Client: What are the two sequences?

Consultant: The target is glutathione peroxidase from Synechococcus elongatus, possibly just one domain: MPFKAKDQQGNIVLATDFKSVLEIRKNFPKGSLFCPFCQTLMFPRKRQNTSLHFVHTHPCTTVMEHHPESPEHLQGKLEISKYFQEVYKGMIDAQEAFIEIEHPISEAGKNGRIADVAVVFSTGYRIIGECQLAKIEAADIYQRTQDYYSISADVLWFLGGAADTPENRQAAVDLDVFAGTINFTYST

The starting design is a 68-residue minibinder: NNDDDYFVLMVAKKKGKDFTFDIFYFPTKKELKKKLKKARKEAKNADDDEEIIIIVMSPEEAAKFLNR

Predicted starting complex, target first:
Amino acid sequence: MPFKAKDQQGNIVLATDFKSVLEIRKNFPKGSLFCPFCQTLMFPRKRQNTSLHFVHTHPCTTVMEHHPESPEHLQGKLEISKYFQEVYKGMIDAQEAFIEIEHPISEAGKNGRIADVAVVFSTGYRIIGECQLAKIEAADIYQRTQDYYSISADVLWFLGGAADTPENRQAAVDLDVFAGTINFTYST
Amino acid sequence: NNDDDYFVLMVAKKKGKDFTFDIFYFPTKKELKKKLKKARKEAKNADDDEEIIIIVMSPEEAAKFLNR
């Protein structure tokens, strides 16, 4: 859960609310931030070419399904969040929806899932944005999409090059969900 | 440090149920502005059934994205 930590009062702390590690340290002393799921101590980190985020001091022990983190995956989640903010701006301004990065859904699948990004509507309906950069089998796209459907959530699949295969595109067609490509290009 | 952080530009194009998110990283604001100008021109000339959304993020803005 790289963008979320929990403070000593149990409040969620978003790394995206801060401009630097120093600013986080001014507000949250060392040892005062915890993983919301496994309670491991966390610390803020910023490396070149990555967003400011939190890191566990030990591997996360949550059983919830979630993606491995890379610099591109961190950025992809931020960009998907901002895209949803633009598309659903009217609903958000009317307080009928909100965007949540790293959205936990305990009812999705056997052990629950941490969705990369969600639009949560006041009706209980959700739209999930999954940033899938690593290779994935079509059977997993079928299963994960059906798990989201079971809790009244639709999904958009943002497929990196390793995941954007004809079989995976066919799975999206079969399930009548949006699927598209997400690409990362470094200028020289 | 320093600001060795990249400037980020996202060009999101959507047509029906298909979409493409191109995320570009630039080491300088000058190079970002050059690409941004080209992207805005493309968006102005887009077909009626194509939606193009352009999002500019400095490293600091990326860190603050969800703080609206």
């Amino acid at each position: 859960m790289p963008f979320k930590a929990k403070d000593q009062q149990g409040n969620i702390v978003l790394a995206t609310d801060f401009k630097s590690v120093l600013e986080i340290r001014k507000n949250f002393p060392k040892g005062s931030l915890f993983c919301p799921f496994c309670q491991t101590l966390m610390f803020p980190r910023k490396r070149q070419n990555t967003s400011l985020h939190f890191v566990h001091t030990h591997p996360c022990t949550t059983v919830m399904e979630h993606h491995p983190e890379s610099p591109e995956h961190l950025q992809g989640k931020l960009e998907i969040s901002k895209y949803f903010q633009e598309v659903y701006k009217g609903m958000i301004d009317a307080q009928e929806a909100f965007i949540e990065i790293e959205h936990p859904i305990s009812e999705a699948g056997k052990n629950g899932r941490i969705a990369d990004v969600a639009v949560v509507f006041s009706t209980g309906y959700r739209i999930i944005g999954e940033c899938q950069l690593a290779k994935i089998e079509a059977a997993d796209i079928y299963q994960r999409t059906q798990d989201y459907y079971s809790i009244s959530a639709d999904v958009l699949w943002f497929l990196g090059g390793a995941a954007d295969t004809p079989e995976n595109r066919q799975a999206a067609v079969d399930l009548d969900v949006f699927a598209g490509t997400i690409n990362f290009t470094y200028s020289t | 440090n320093n600001d060795d952080d990249y400037f980020v530009l996202m060009v999101a194009k959507k047509k029906g149920k298909d979409f493409t998110f191109d995320i570009f990283y630039f080491p300088t604001k000058k190079e970002l502005k050059k690409k941004l100008k080209k992207a805005r021109k493309e968006a102005k000339n887009a077909d009626d059934d194509e939606e193009i959304i352009i999002i500019v993020m400095s490293p600091e803005e990326a860190a603050k994205f969800l703080n609206r």

Client: Where does it sit?

Consultant: Its second strand pairs, backbone to backbone, with the target strand running through Thr181, Asn183 and Thr185. Its side chains reach the target's Leu156, Phe158 and Phe178, and a helix bearing Gln75, Glu79 and Tyr83. All structures and outcomes here come from a model, and none is measured.

Client: What do K17D, F19L and E31I do?

Consultant: Binder loop residue Lys17 forms a salt bridge with target Asp176. Phe19, on the pairing strand, covers target Leu156, Phe158 and Phe178, while Glu31, in the first helix, only grazes the target. The variant is predicted to diminish binding. Asp17 loses the bridge and Leu19 covers less of the hydrophobic patch; either could be responsible.

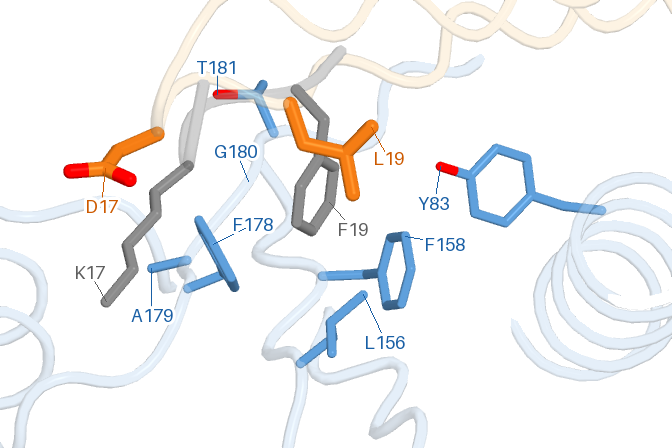
F19L and K17D near target Tyr83, Phe158 and Phe178, with old side chains gray, new ones orange and target residues blue. These views use one predicted model apiece and draw its polar contacts as dashes; only those that persist from model to model count as bonds in the text.

Client: And K17H with I53A?

Consultant: Lys17 again gives way, along with third-strand Ile53, which touches target Tyr83. This is expected to be a weaker binder. Ala53 still reaches Tyr83, but His17, shorter and mostly uncharged, loses Asp176, a plausible cause.

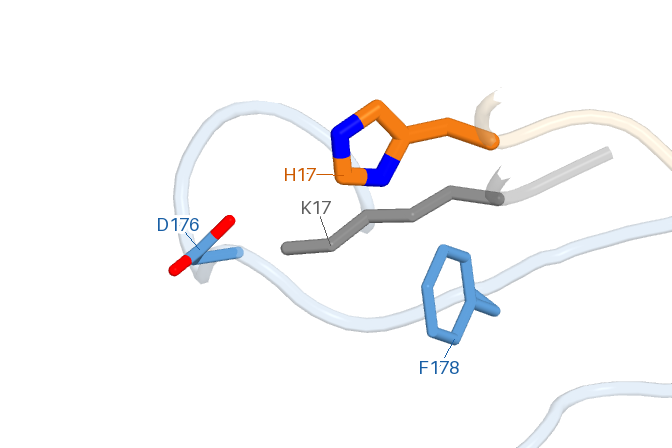
K17H beside target Asp176 and Phe178.

Client: What about K17R and Y25A?

Consultant: Besides Lys17, this replaces pairing-strand Tyr25, which lies against target Gln75, Phe184 and Tyr186. By the model, it is less likely to bind. Arg17 keeps the salt bridge, so suspicion falls on Ala25, which loses Gln75 and Phe184.

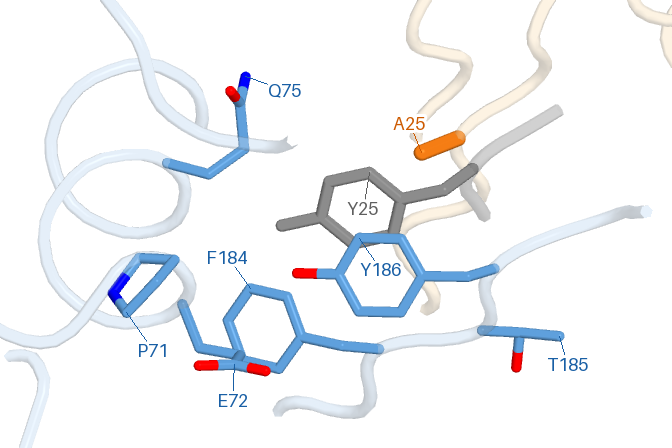
Y25A with target Gln75, Phe184 and Tyr186.

Client: How about F21I with K64N?

Consultant: Phe21, midway along the pairing strand, nestles among target Ile80, Tyr83, Phe158 and Ile182. Lys64, in the second helix, touches target Thr16 and Lys19. Predicted binding diminishes. Ile21 misses Ile80, perhaps underfilling the pocket, though Asn64 also loses its contacts.

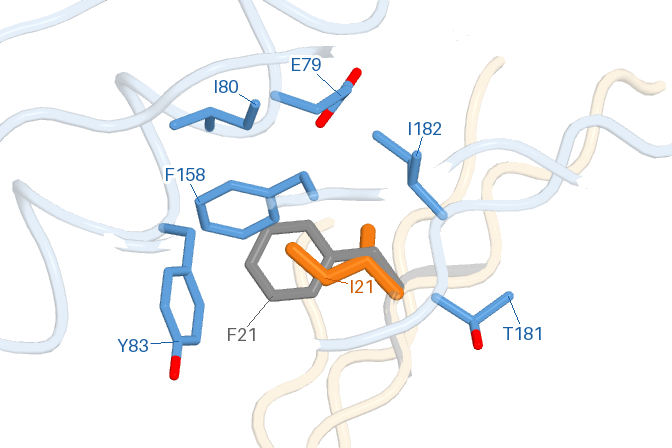
F21I among target Ile80, Tyr83, Phe158 and Ile182.

Client: What of E60M and F65A?

Consultant: Both sit in the second helix, Glu60 free of the target and Phe65 against target Ser81, Lys82 and Gln85. Expected binding is about the same. Neither new residue holds a contact, suggesting Phe65 is dispensable in this pose.

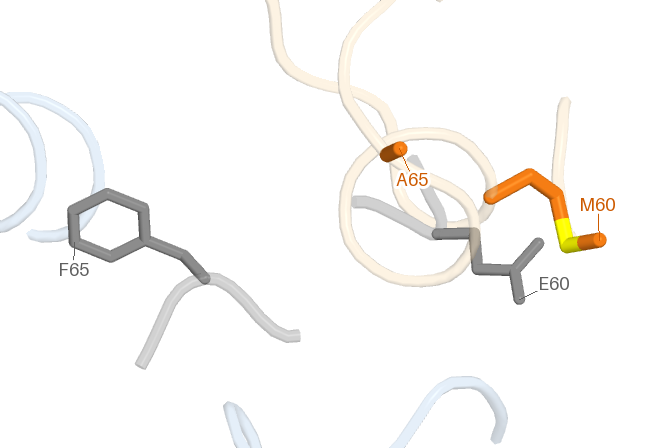
F65A and E60M, with the old binder overlaid on the new pose and no target residue near enough to draw.

Client: And F21N with F65Q?

Consultant: These replace the pocket ring and that same helix ring. The model makes this variant less likely to bind. Gln65 leaves the target, and Asn21 loses Ile80 and Tyr83. Since removing Phe65 was tolerated, a small polar residue in the hydrophobic pocket is the likelier problem.

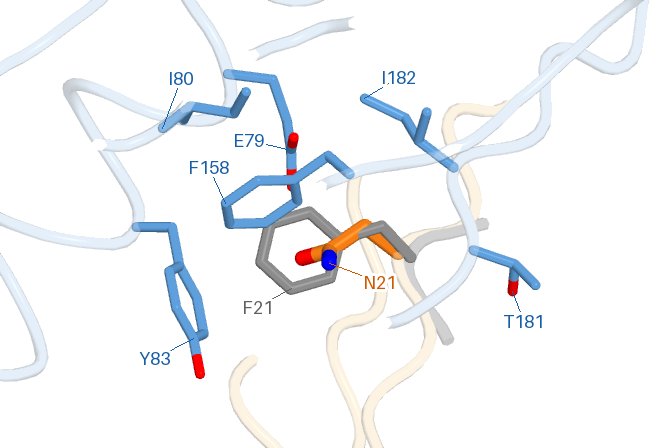
F21N among target Ile80, Tyr83, Phe158 and Ile182.

Client: What happens with N2D, I23T and L66Y?

Consultant: Asn2, in the opening loop, has no lasting partner. Pairing-strand Ile23 touches target Glu79, Ile182 and Phe184, and second-helix Leu66 touches target Thr16 and Ile101. This is expected to be a much stronger binder, and it becomes the working design.

The pose shifts. Thr23 and Tyr66 both hydrogen-bond to target Glu79, and Tyr66 also meets target Gln75 and Ser51, while Asp2 stays free. Hydroxyls plausibly suit that carboxylate better than hydrocarbon does, but no change is isolated.

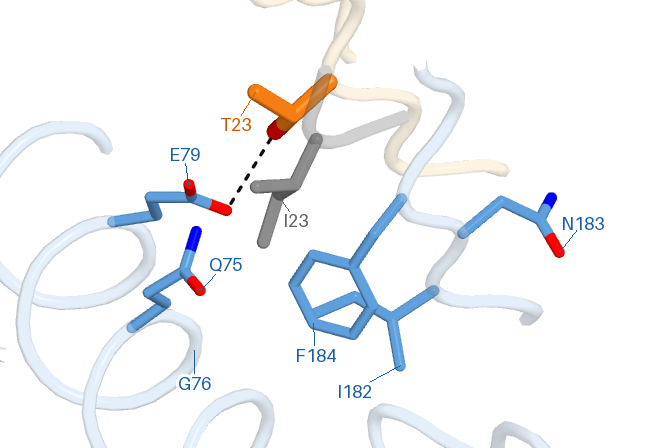
I23T beside target Gln75, Glu79 and Ile182.

Client: What about D18Y and F19Y?

Consultant: On the pairing strand, Asp18 forms a salt bridge with target Arg169, and Phe19 covers the hydrophobic patch. Together the changes are predicted to diminish binding sharply. The model cannot place the binder reliably, so a poorly accommodated hydroxyl on Tyr19 is only a guess.

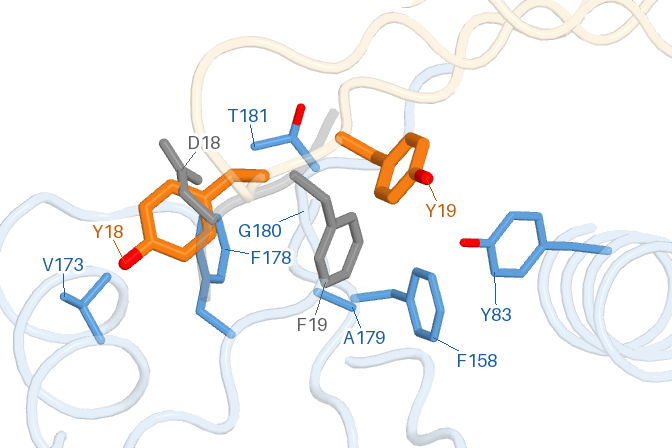
F19Y and D18Y near target Phe158, Val173 and Phe178.

Client: And K14R, F21W and D22F?

Consultant: First-strand Lys14 rests on target Phe178, Phe21 fills its pocket, and Asp22 hydrogen-bonds to target Asn183. The variant is far less likely to bind, by the model, and its placement is uncertain. Tryptophan may be too bulky, or the lost hydrogen bond may matter.

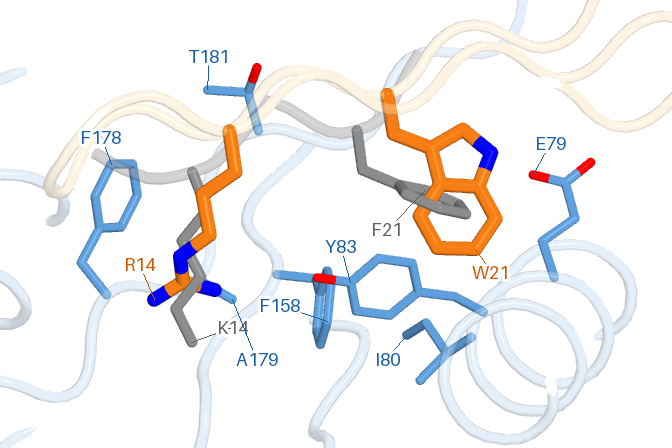
F21W and K14R near target Tyr83, Phe158 and Phe178.

Client: What if K14R comes with D4N?

Consultant: Lys14 leaves its spot on target Phe178, and loop residue Asp4 has no contact to lose. Predicted binding is essentially unchanged, and the working design stays. Arg14 keeps Phe178, and Asn4 hydrogen-bonds to target Gln48's backbone. That points to Trp21 or Phe22 in the previous variant.

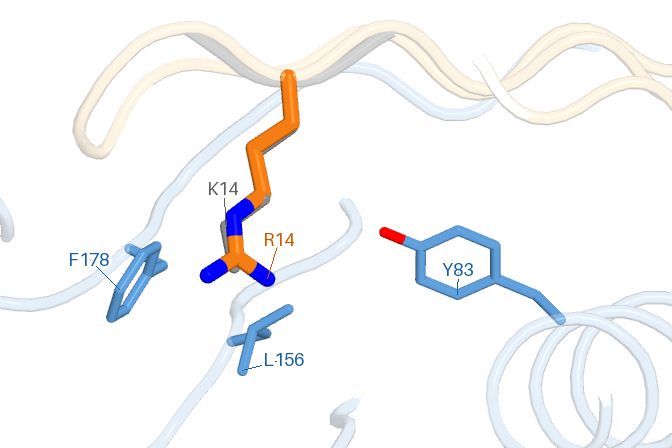
K14R with target Tyr83, Leu156 and Phe178.

Client: How do Y25E, F26L and R68F fare?

Consultant: In the working design, Tyr25 hydrogen-bonds to target Gln75 and Glu79 and lies on Phe184. Neighboring Phe26 touches target Ser187, and terminal Arg68 touches target Asn49. A much weaker binder is expected. All those side-chain contacts disappear, and Glu25 brings a negative charge near Glu79, which may repel it.

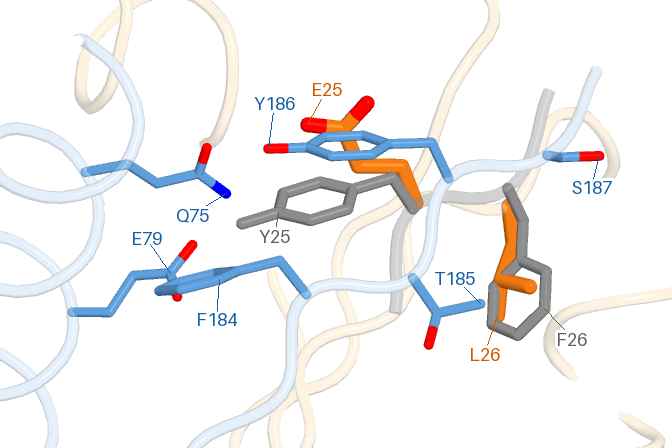
Y25E and F26L near target Gln75, Glu79, Phe184 and Ser187.

Client: And D18E, T23D and F24L?

Consultant: Along the pairing strand, Asp18 meets target Arg169, Thr23 bonds to Glu79, and Phe24 rests on Thr185. Modelled binding drops steeply, with no dependable pose. Asp23 would face Glu79 with a like charge, a plausible but unisolated cause.

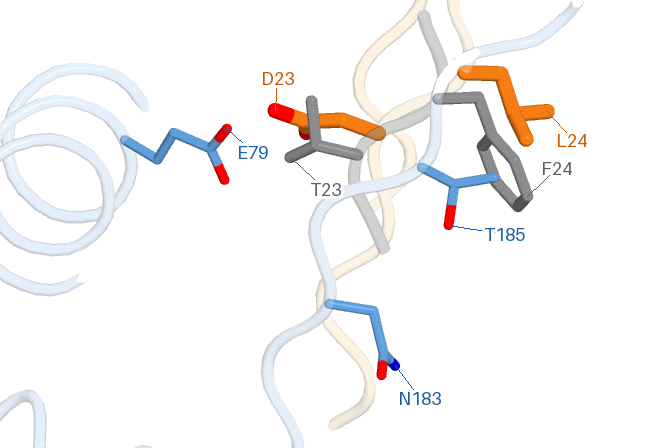
T23D and F24L near target Glu79, Asn183 and Thr185.

Client: What about K14M with F21V?

Consultant: Lys14 lies on target Phe178, while Phe21 contacts Glu79, Tyr83, Phe158 and Ile182. This pair is predicted to diminish binding. Met14 retains Phe178, but Val21 keeps only Phe158 of that group, again suggesting an underfilled pocket.

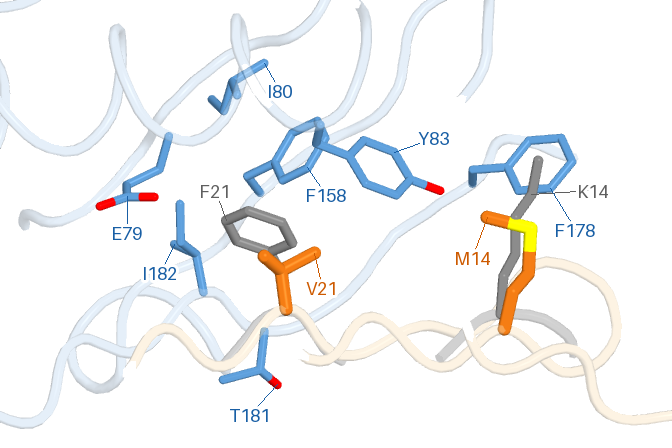
F21V and K14M near target Tyr83, Phe158, Phe178 and Ile182.

Client: And E51D with Y66H?

Consultant: Binder Glu51, on the third strand, just brushes target Tyr83, and Tyr66 bonds to target Glu79. By the model, binding becomes far less likely. Asp51 makes no contact, and His66 moves away to target Gln85. Losing the tyrosine's hold on Glu79 and Gln75 probably matters most.

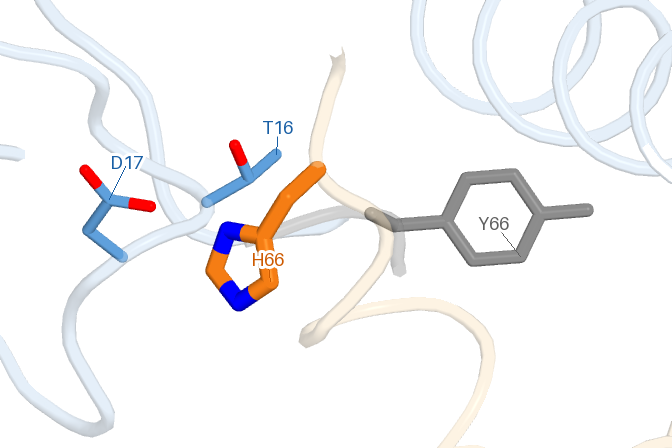
Y66H, with the old binder overlaid on the new pose and target Thr16 and Asp17 drawn.

Client: What do Y25T and R68H do?

Consultant: Tyr25 spans target Gln75, Glu79 and Phe184, and Arg68 touches target Asn49. The result is expected to be a weaker binder. Thr25 keeps the backbone pairing but seems too short to reach those residues. His68 also loses its contact.

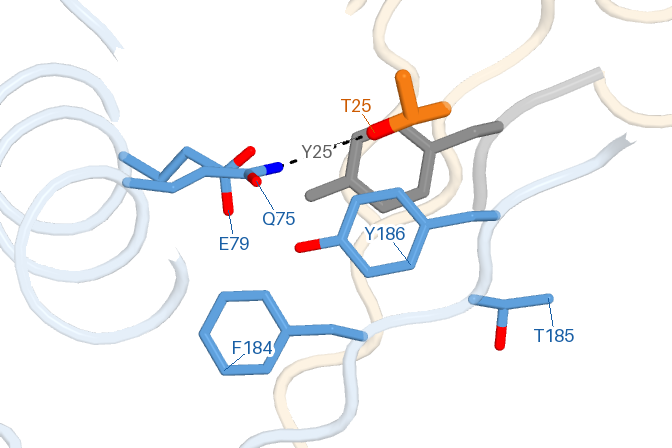
Y25T near target Gln75, Glu79 and Phe184.

Client: And K13R with R68Q?

Consultant: First-strand Lys13 has no target partner, and Arg68 again leaves target Asn49. The model predicts greatly diminished binding. Arg13 stays free, Gln68 touches target Lys46, and binder Asn67 loses target Phe18 and Lys19. These modest shifts don't explain so large a drop.

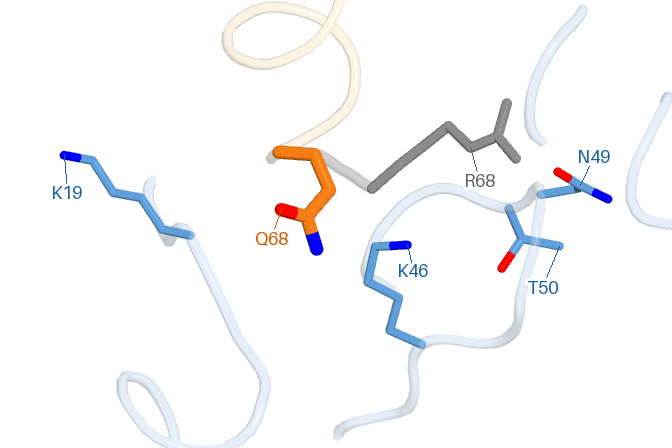
R68Q near target Lys19, Lys46 and Asn49.

Client: What about A12F and D18E?

Consultant: First-strand Ala12 touches only target Tyr83, and Asp18 forms the bridge to target Arg169. The variant is predicted to boost binding and becomes the working design. Phe12 reaches Tyr83, Leu156 and Phe158, while Glu18 gives up the bridge. Fuller hydrophobic coverage is the likely reason, though the changes come together.

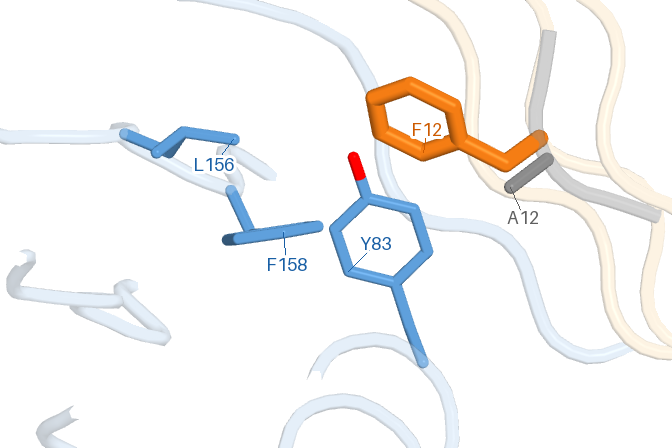
A12F with target Tyr83, Leu156 and Phe158.

Client: Which design is best overall?

Consultant: That one, carrying N2D, A12F, D18E, I23T and L66Y. It is expected to be a much stronger binder than the start, with a confidently modelled interface: NDDDDYFVLMVFKKKGKEFTFDTFYFPTKKELKKKLKKARKEAKNADDDEEIIIIVMSPEEAAKFYNR

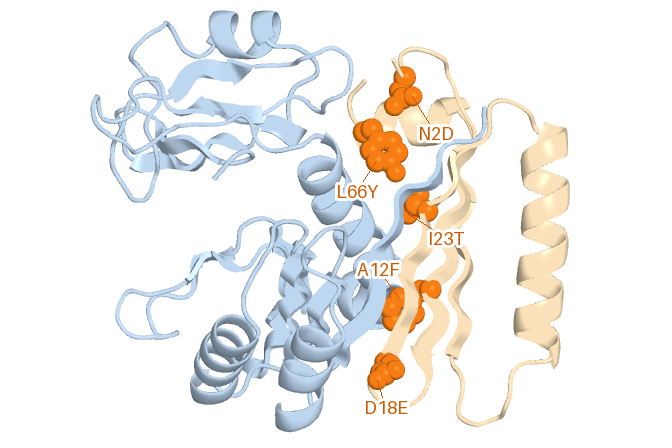
The final complex, with the target pale blue, the binder pale orange and side chains that differ from the start as orange spheres.

Client: So what does this target want?

Consultant: The predictions favor a strand paired with the target's edge from Thr181 to Ser187, with phenylalanines at binder positions 12, 19 and 21 covering the hydrophobic surface around target Tyr83, Leu156 and Phe158. They favor hydroxyls from binder Thr23, Tyr25 and Tyr66 around target Glu79, and a positive side chain at binder position 17 facing target Asp176. Binder position 14 tolerates arginine, and the bridge to target Arg169 looks expendable.

They disfavor acids at binder positions 23 and 25, smaller residues at 19, 21, 25 and 66, and possibly larger rings at 19 and 21. Keeping binder Arg68 also looks prudent, for unclear reasons. Since every variant combines changes, each of these preferences is an inference.